The target is an addiction module toxin of the RelE/StbE family, from Pseudomonadota.

Target sequence: MKLVWSRFALSDRDSIFSYIEAENPRAAVHVDEQIANAARRLLDFPDSGRPGRVAGTRELVIPRTSYVAAYLVDGDTVRILRVLHGAQMWPDEVTNDD

Starting nanobody (VHH), numbered sequentially along the chain: QVQLVETGGGLVQPGGSLRLSCTASGFTSRYLLMTWYRQAPGKQRELVAVILSDGDTTNYTDSVRGRFTISRDNTKNMVYLQMNSLKPEDTAVYYCNVNNSGSWGQGTQVTVSS

Nothing here is measured in a lab: every structure and every effect on binding is a computer prediction.

If p.Asn99Asp is introduced into the nanobody, the predicted verdict for binding is impairment. Asn99, in CDR3, only grazes the target's Asp14, Ser18 and Glu21, and the new design cannot be placed reliably on the target. A negative charge beside two acidic residues probably meets repulsion. The starting sequence remains the parent, the design on which the next replacement is made.

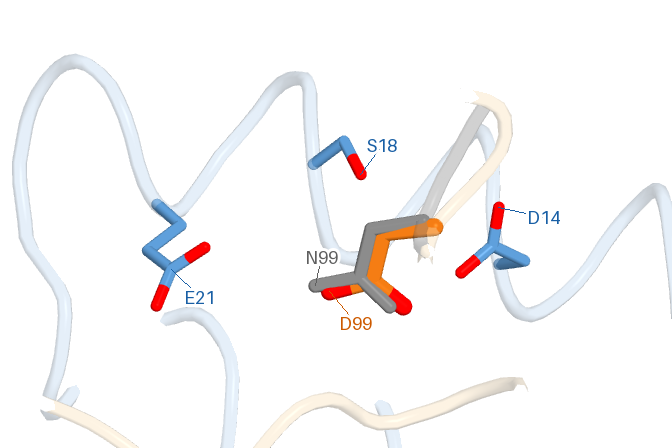
Close-up of p.Asn99Asp, overlaid on the parent's pose near the target's Asp14, Ser18 and Glu21, with the old side chain gray, the new one orange and target residues blue. The close-ups each come from a single predicted structure, whose polar contacts are dashed; the description keeps to bonds found in a majority of the models.

With p.Leu32Phe and p.Thr57Val together, the binder is predicted to hold the target less tightly. In the parent, Leu32 of CDR1 rests against the target's Asp14, Phe17 and Asp32, and Thr57 of CDR2 against its Leu10. No dependable pose emerges to show which replacement is responsible, and both are dropped.

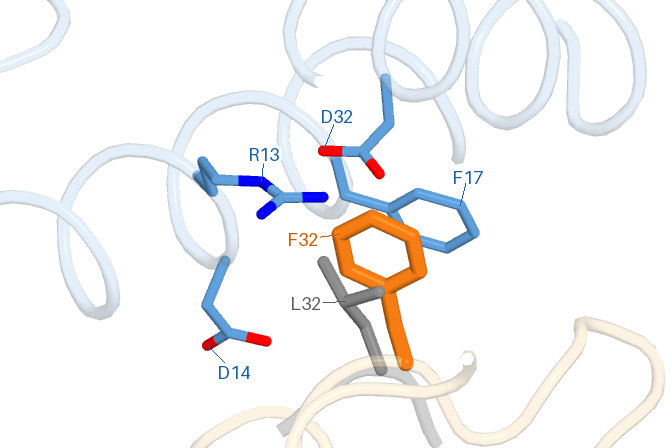
Position 32 with p.Leu32Phe, beside the target's Arg13, Asp14, Phe17 and Asp32.

With p.Val50Ile in place, predicted binding rises. Val50, in CDR2, hardly reaches the target's Leu10, whereas isoleucine presses against both Leu10 and Arg7. One extra carbon seems to fill a gap while preserving valine's branching near the backbone. Although the binder's Thr57 loses touch with Leu10, this design becomes the parent.

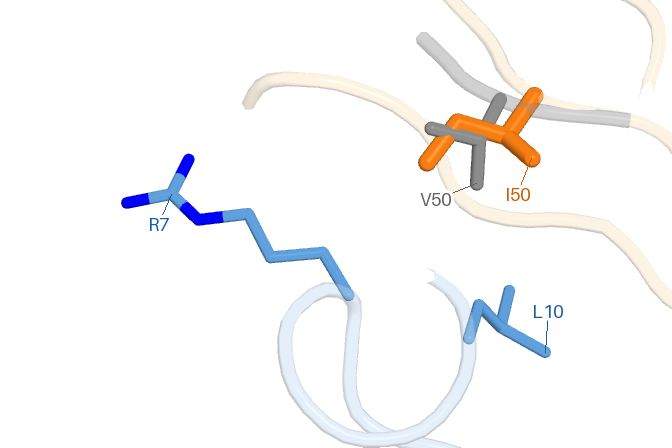
The p.Val50Ile replacement with the target's Arg7 and Leu10.

The p.Leu32Asn design is expected to associate far less readily than the parent, and is discarded. Leucine here lies against the target's Arg13, Phe17 and Asp32, while asparagine leaves the binding mode uncertain. A polar amide is probably a poor cover for the nonpolar ring of Phe17.

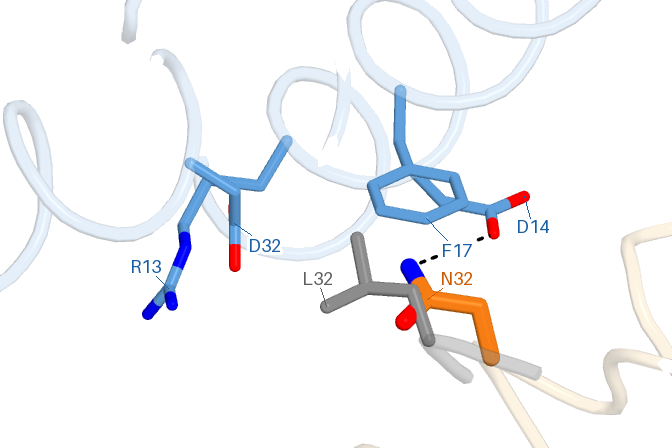
The p.Leu32Asn replacement facing the target's Arg13, Asp14, Phe17 and Asp32.

On its own, p.Leu32Phe renders the modelled binder stickier toward the target and is carried forward. Phenylalanine keeps leucine's contacts with the target's Arg13, Phe17 and Asp32 and adds Asp14, while the binder's Thr57 returns to Leu10. A broad nonpolar ring seems to cover this patch better. That casts suspicion on p.Thr57Val in the earlier pair, although that design also lacked Ile50.

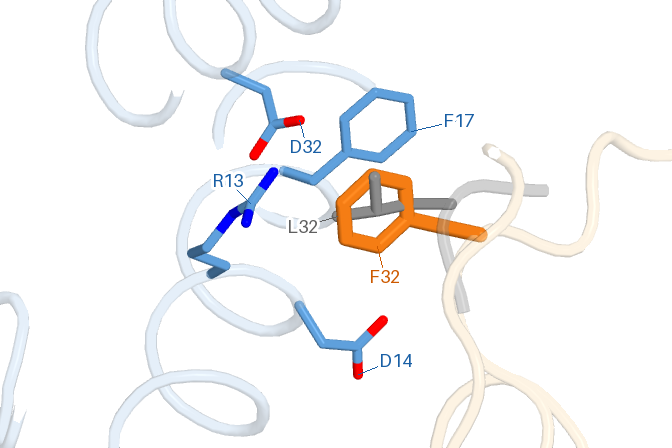
The single replacement p.Leu32Phe among the target's Arg13, Asp14, Phe17 and Asp32.

In the prediction, p.Phe32Tyr appears severely detrimental to binding. Tyrosine retains the ring's packing and adds hydrogen bonds to the target's Arg13 and Asp32, so the contacts do not explain the loss. Stripping water from the hydroxyl may cost more than those bonds repay. Phe32 stays.

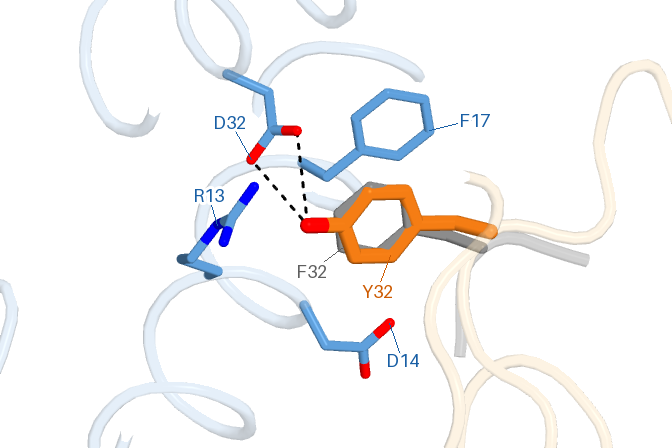
Close-up of p.Phe32Tyr with the target's Arg13, Asp14, Phe17 and Asp32.

If p.Asn99Gln is introduced, the computed verdict is improvement. Asparagine only brushes the target's Asp14, but glutamine, longer by one methylene, settles against it. The gain plausibly comes from added reach without added charge. The design becomes the parent, even though the binder's Arg30 no longer leans on the target's Phe17.

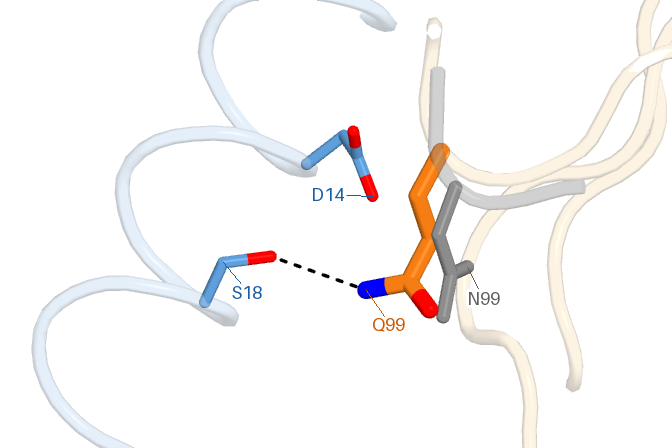
The p.Asn99Gln replacement near the target's Asp14 and Ser18.

With p.Leu52Tyr, the modelled binder appears to bind much less tightly. Leu52, in CDR2, makes a nonpolar contact with the target's Leu10, and tyrosine yields no trustworthy pose. Its large, rigid ring may not fit the space, so leucine is retained.

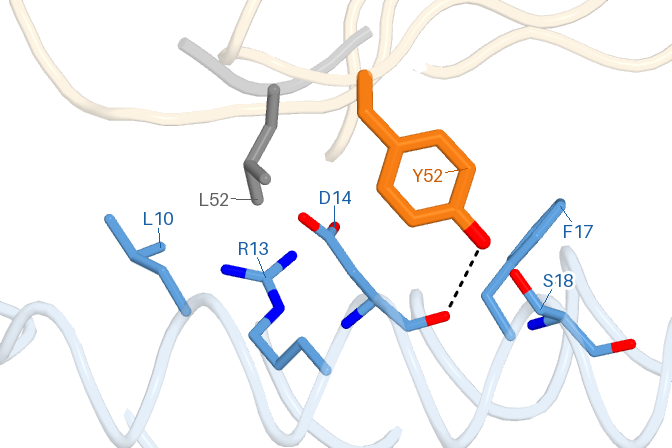
The p.Leu52Tyr replacement with the target's Leu10, Arg13, Asp14, Phe17 and Ser18.

With p.Leu33Ile in place, predicted binding falls sharply. Leu33, in CDR1, sits against the target's Leu10 and Asp14, while the isoleucine design finds no settled position. Because the two residues are isomers, shape is the likely issue: isoleucine branches closer to the backbone. The parent stands.

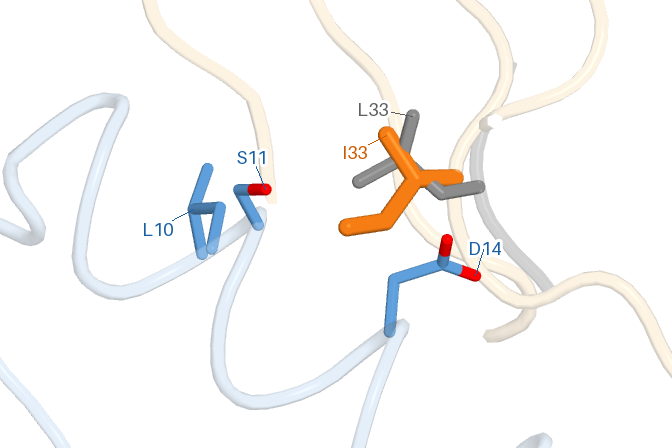
An overlay of p.Leu33Ile on the parent's pose, by the target's Leu10, Ser11 and Asp14.

The p.Phe32Asn design is predicted to associate far less readily than the parent. It gives up the ring that spans the target's Arg13, Asp14, Phe17 and Asp32, and its placement becomes unreliable. As before, a small polar side chain seems unable to supply the packing, and Phe32 is kept.

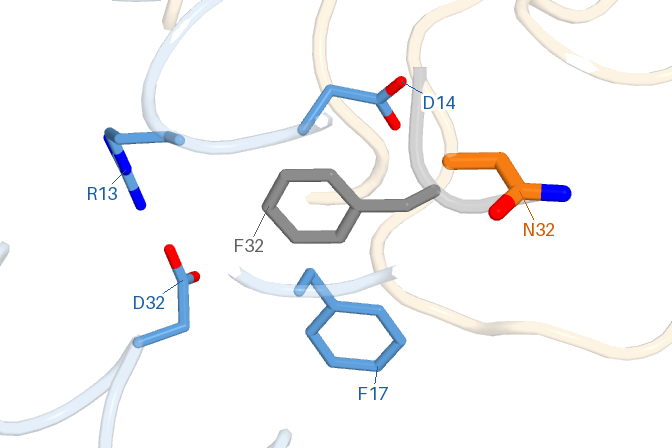
The p.Phe32Asn replacement opposite the target's Arg13, Asp14, Phe17 and Asp32.

Together, p.Leu52Phe and p.Gln99Gly render the modelled binder much less sticky. Leu52 normally meets the target's Leu10, and Gln99 its Asp14, but this design has no convincing pose. The ring may crowd the first site, or glycine may leave the second empty. Neither replacement is adopted.

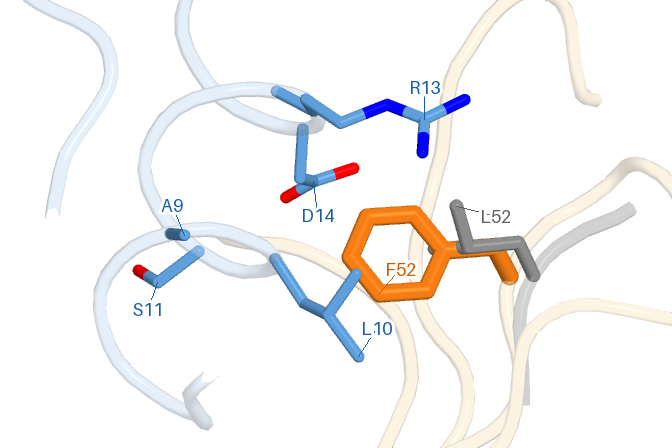
An overlay of p.Leu52Phe on the parent's pose, with the target's Ala9, Leu10, Ser11, Arg13 and Asp14.

The pairing of p.Phe32Gln and p.Asn59Asp appears highly detrimental to predicted binding and is set aside. It removes the ring beside the target's Phe17 and alters Asn59 of CDR2, which hydrogen-bonds to the backbone of the target's Trp5 and touches Arg7. Unlike asparagine, an aspartate side chain cannot normally donate a hydrogen bond. With the pose unresolved, either change could be at fault.

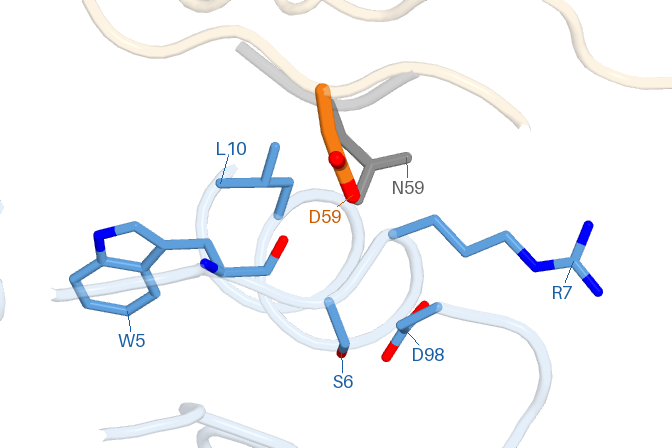
An overlay of p.Asn59Asp on the parent's pose, near the target's Trp5, Ser6, Arg7, Leu10 and Asp98.

If p.Leu33Trp and p.Gln99Glu are introduced, the predicted verdict is severe impairment, with no clear binding mode. Both original residues contact the target's Asp14, and Leu33 also meets Leu10. Tryptophan may be too bulky, and glutamate may be repelled by Asp14, but the effects cannot be separated. The parent is unchanged.

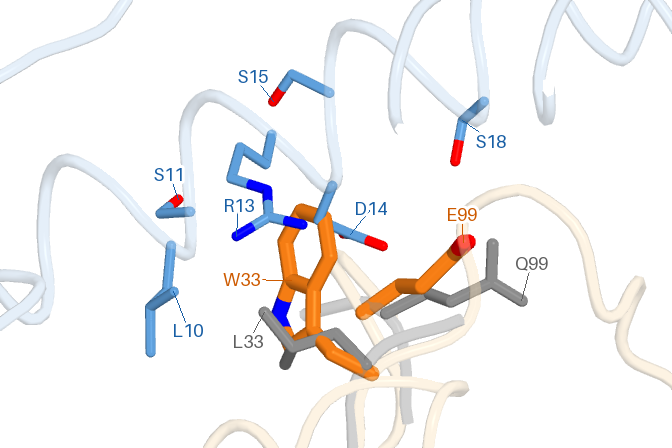
The p.Leu33Trp and p.Gln99Glu pair laid onto the parent's pose, with the target's Leu10, Ser11, Arg13, Asp14, Ser15 and Ser18.

With p.Asn100Asp, the binder is expected to bind about as tightly as before. Asn100, in CDR3, hydrogen-bonds to the target's Asp14 and Ser15 in the starting design but only skims Asp14 in this parent. Aspartate makes no lasting contact, which may be why its charge is tolerated. Asn100 remains.

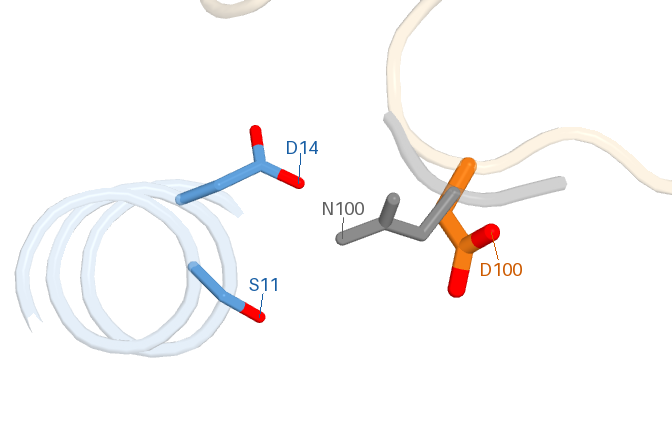
The p.Asn100Asp replacement with the target's Ser11 and Asp14.

With p.Ile50Leu in place, computed binding falls. Leucine still touches the target's Leu10 but loses Arg7, and the binder's Leu33 comes away from Leu10. A new hydrogen bond from the binder's Ser29 to the target's Glu21 apparently does not compensate. Branch position again seems to matter, and isoleucine stays.

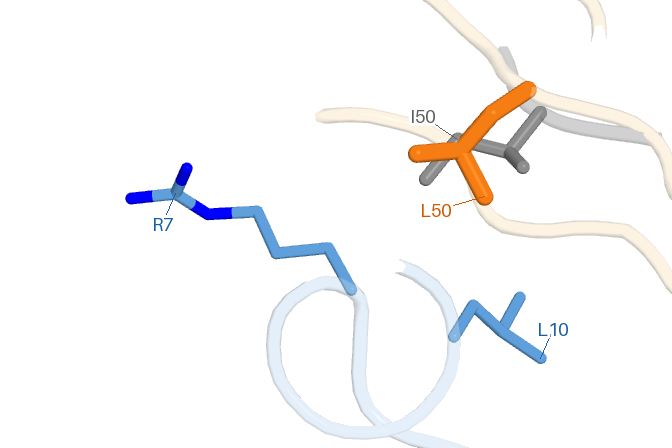
Close-up of p.Ile50Leu beside the target's Arg7 and Leu10.

The design carrying p.Leu52Arg and p.Thr57Leu is predicted to associate much less readily than the parent. Leu52 lies on the target's Leu10, and Thr57 now on its Trp5, but the new design cannot be positioned with confidence. A charge at a nonpolar contact could be responsible, as could extra bulk at position 57. Both are rejected.

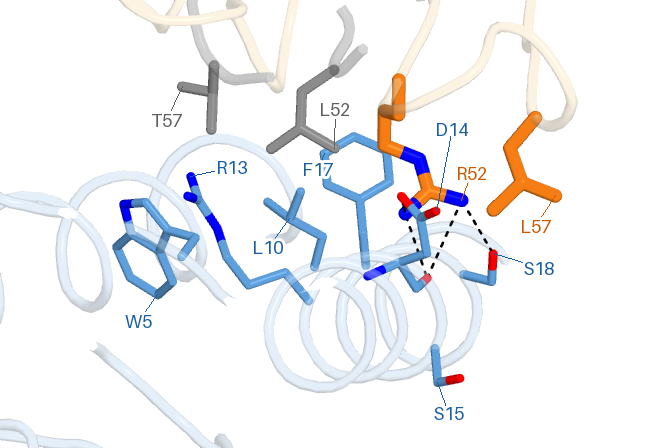
The p.Leu52Arg and p.Thr57Leu pair with the target's Trp5, Leu10, Arg13, Asp14, Ser15, Phe17 and Ser18.

Combined, p.Leu33Ala and p.Ile50Phe render the modelled binder far less sticky, leaving its pose in doubt. Both original residues press on the target's Leu10, with Leu33 also reaching Asp14 and Ile50 reaching Arg7. Alanine may open a cavity, and phenylalanine may overfill its own site. The parent is kept.

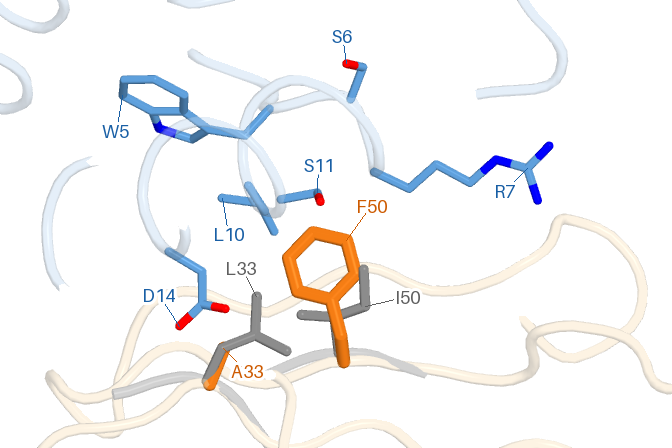
The p.Leu33Ala and p.Ile50Phe pair laid onto the parent's pose, with the target's Trp5, Ser6, Arg7, Leu10, Ser11 and Asp14.

The pairing of p.Ser29Arg and p.Leu33Met appears beneficial to predicted binding. Ser29, in CDR1, has no consistent partner, whereas arginine forms a salt bridge with the target's Glu21. Flexible, unbranched methionine keeps leucine's contact with the target's Asp14 but gives up Leu10. The salt bridge is an appealing explanation, yet neither replacement is tested alone. Both enter the new parent.

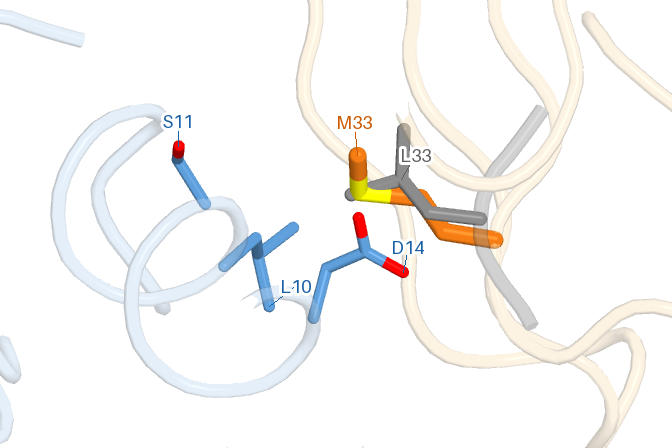
Position 33 with p.Leu33Met, near the target's Leu10, Ser11 and Asp14.

If p.Gln99Phe is introduced, the computed verdict is severe impairment. In this parent, Gln99 rests on the target's Asp14 and hydrogen-bonds to Ser18 and Glu21. Phenylalanine cannot make those bonds and only grazes Asp14, which probably outweighs the contact that the binder's Met33 gains with Leu10. Glutamine stays.

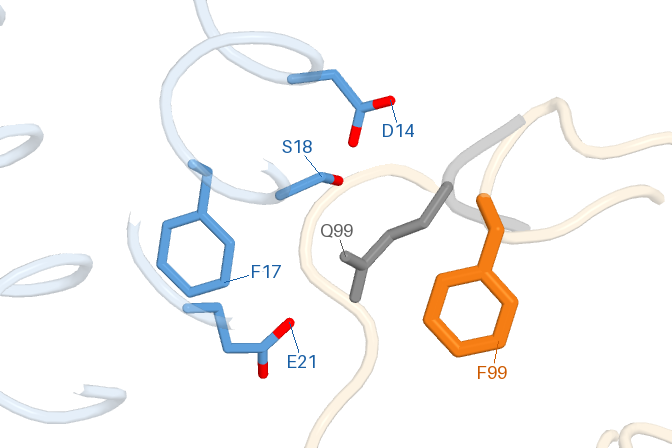
The p.Gln99Phe replacement with the target's Asp14, Phe17, Ser18 and Glu21.

The best design overall carries p.Ser29Arg, p.Leu32Phe, p.Leu33Met, p.Val50Ile and p.Asn99Gln. Its interface is modelled with confidence, and it is predicted to bind far better than the starting nanobody.

Final sequence: QVQLVETGGGLVQPGGSLRLSCTASGFTRRYFMMTWYRQAPGKQRELVAIILSDGDTTNYTDSVRGRFTISRDNTKNMVYLQMNSLKPEDTAVYYCNVQNSGSWGQGTQVTVSS

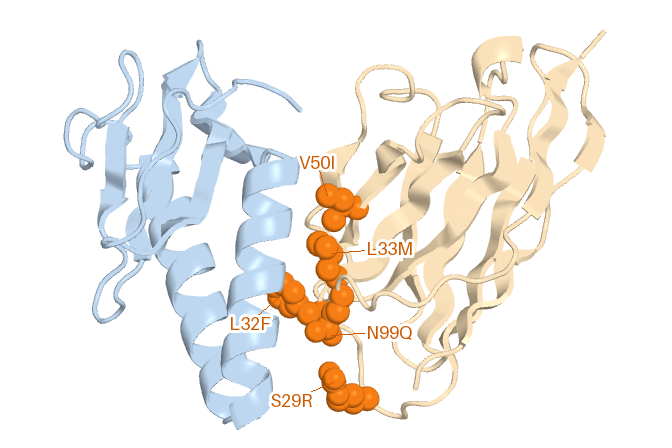
The whole final complex, with the target pale blue, the binder pale orange and the side chains that differ from the start as orange spheres.

Against this target, the predictions favor closely fitted nonpolar packing along the helical face from Arg7 to Glu21. The target's Leu10 is covered by the binder's Ile50, Leu52 and Thr57. The patch around the target's Phe17 suits phenylalanine at binder position 32, and leucine or methionine at position 33 lies against the target's Asp14.

Polar partners complete the predicted interface. The binder's Gln99 offers a long, neutral amide to the target's Ser18 and Glu21, Arg29 pairs with that same glutamate, and Asn59 holds the backbone of the target's Trp5. From the framework, Leu47 meets the target's Arg7, and Arg65 forms a salt bridge with its Asp98, despite the like charge of the binder's Asp62 nearby.

The predictions disfavor polar side chains at binder position 32, even tyrosine, an acid or a nonpolar ring at 99, and tyrosine at 52. They also disfavor isoleucine at 33 and leucine at 50, where side-chain shape seems to matter as much as hydrophobicity.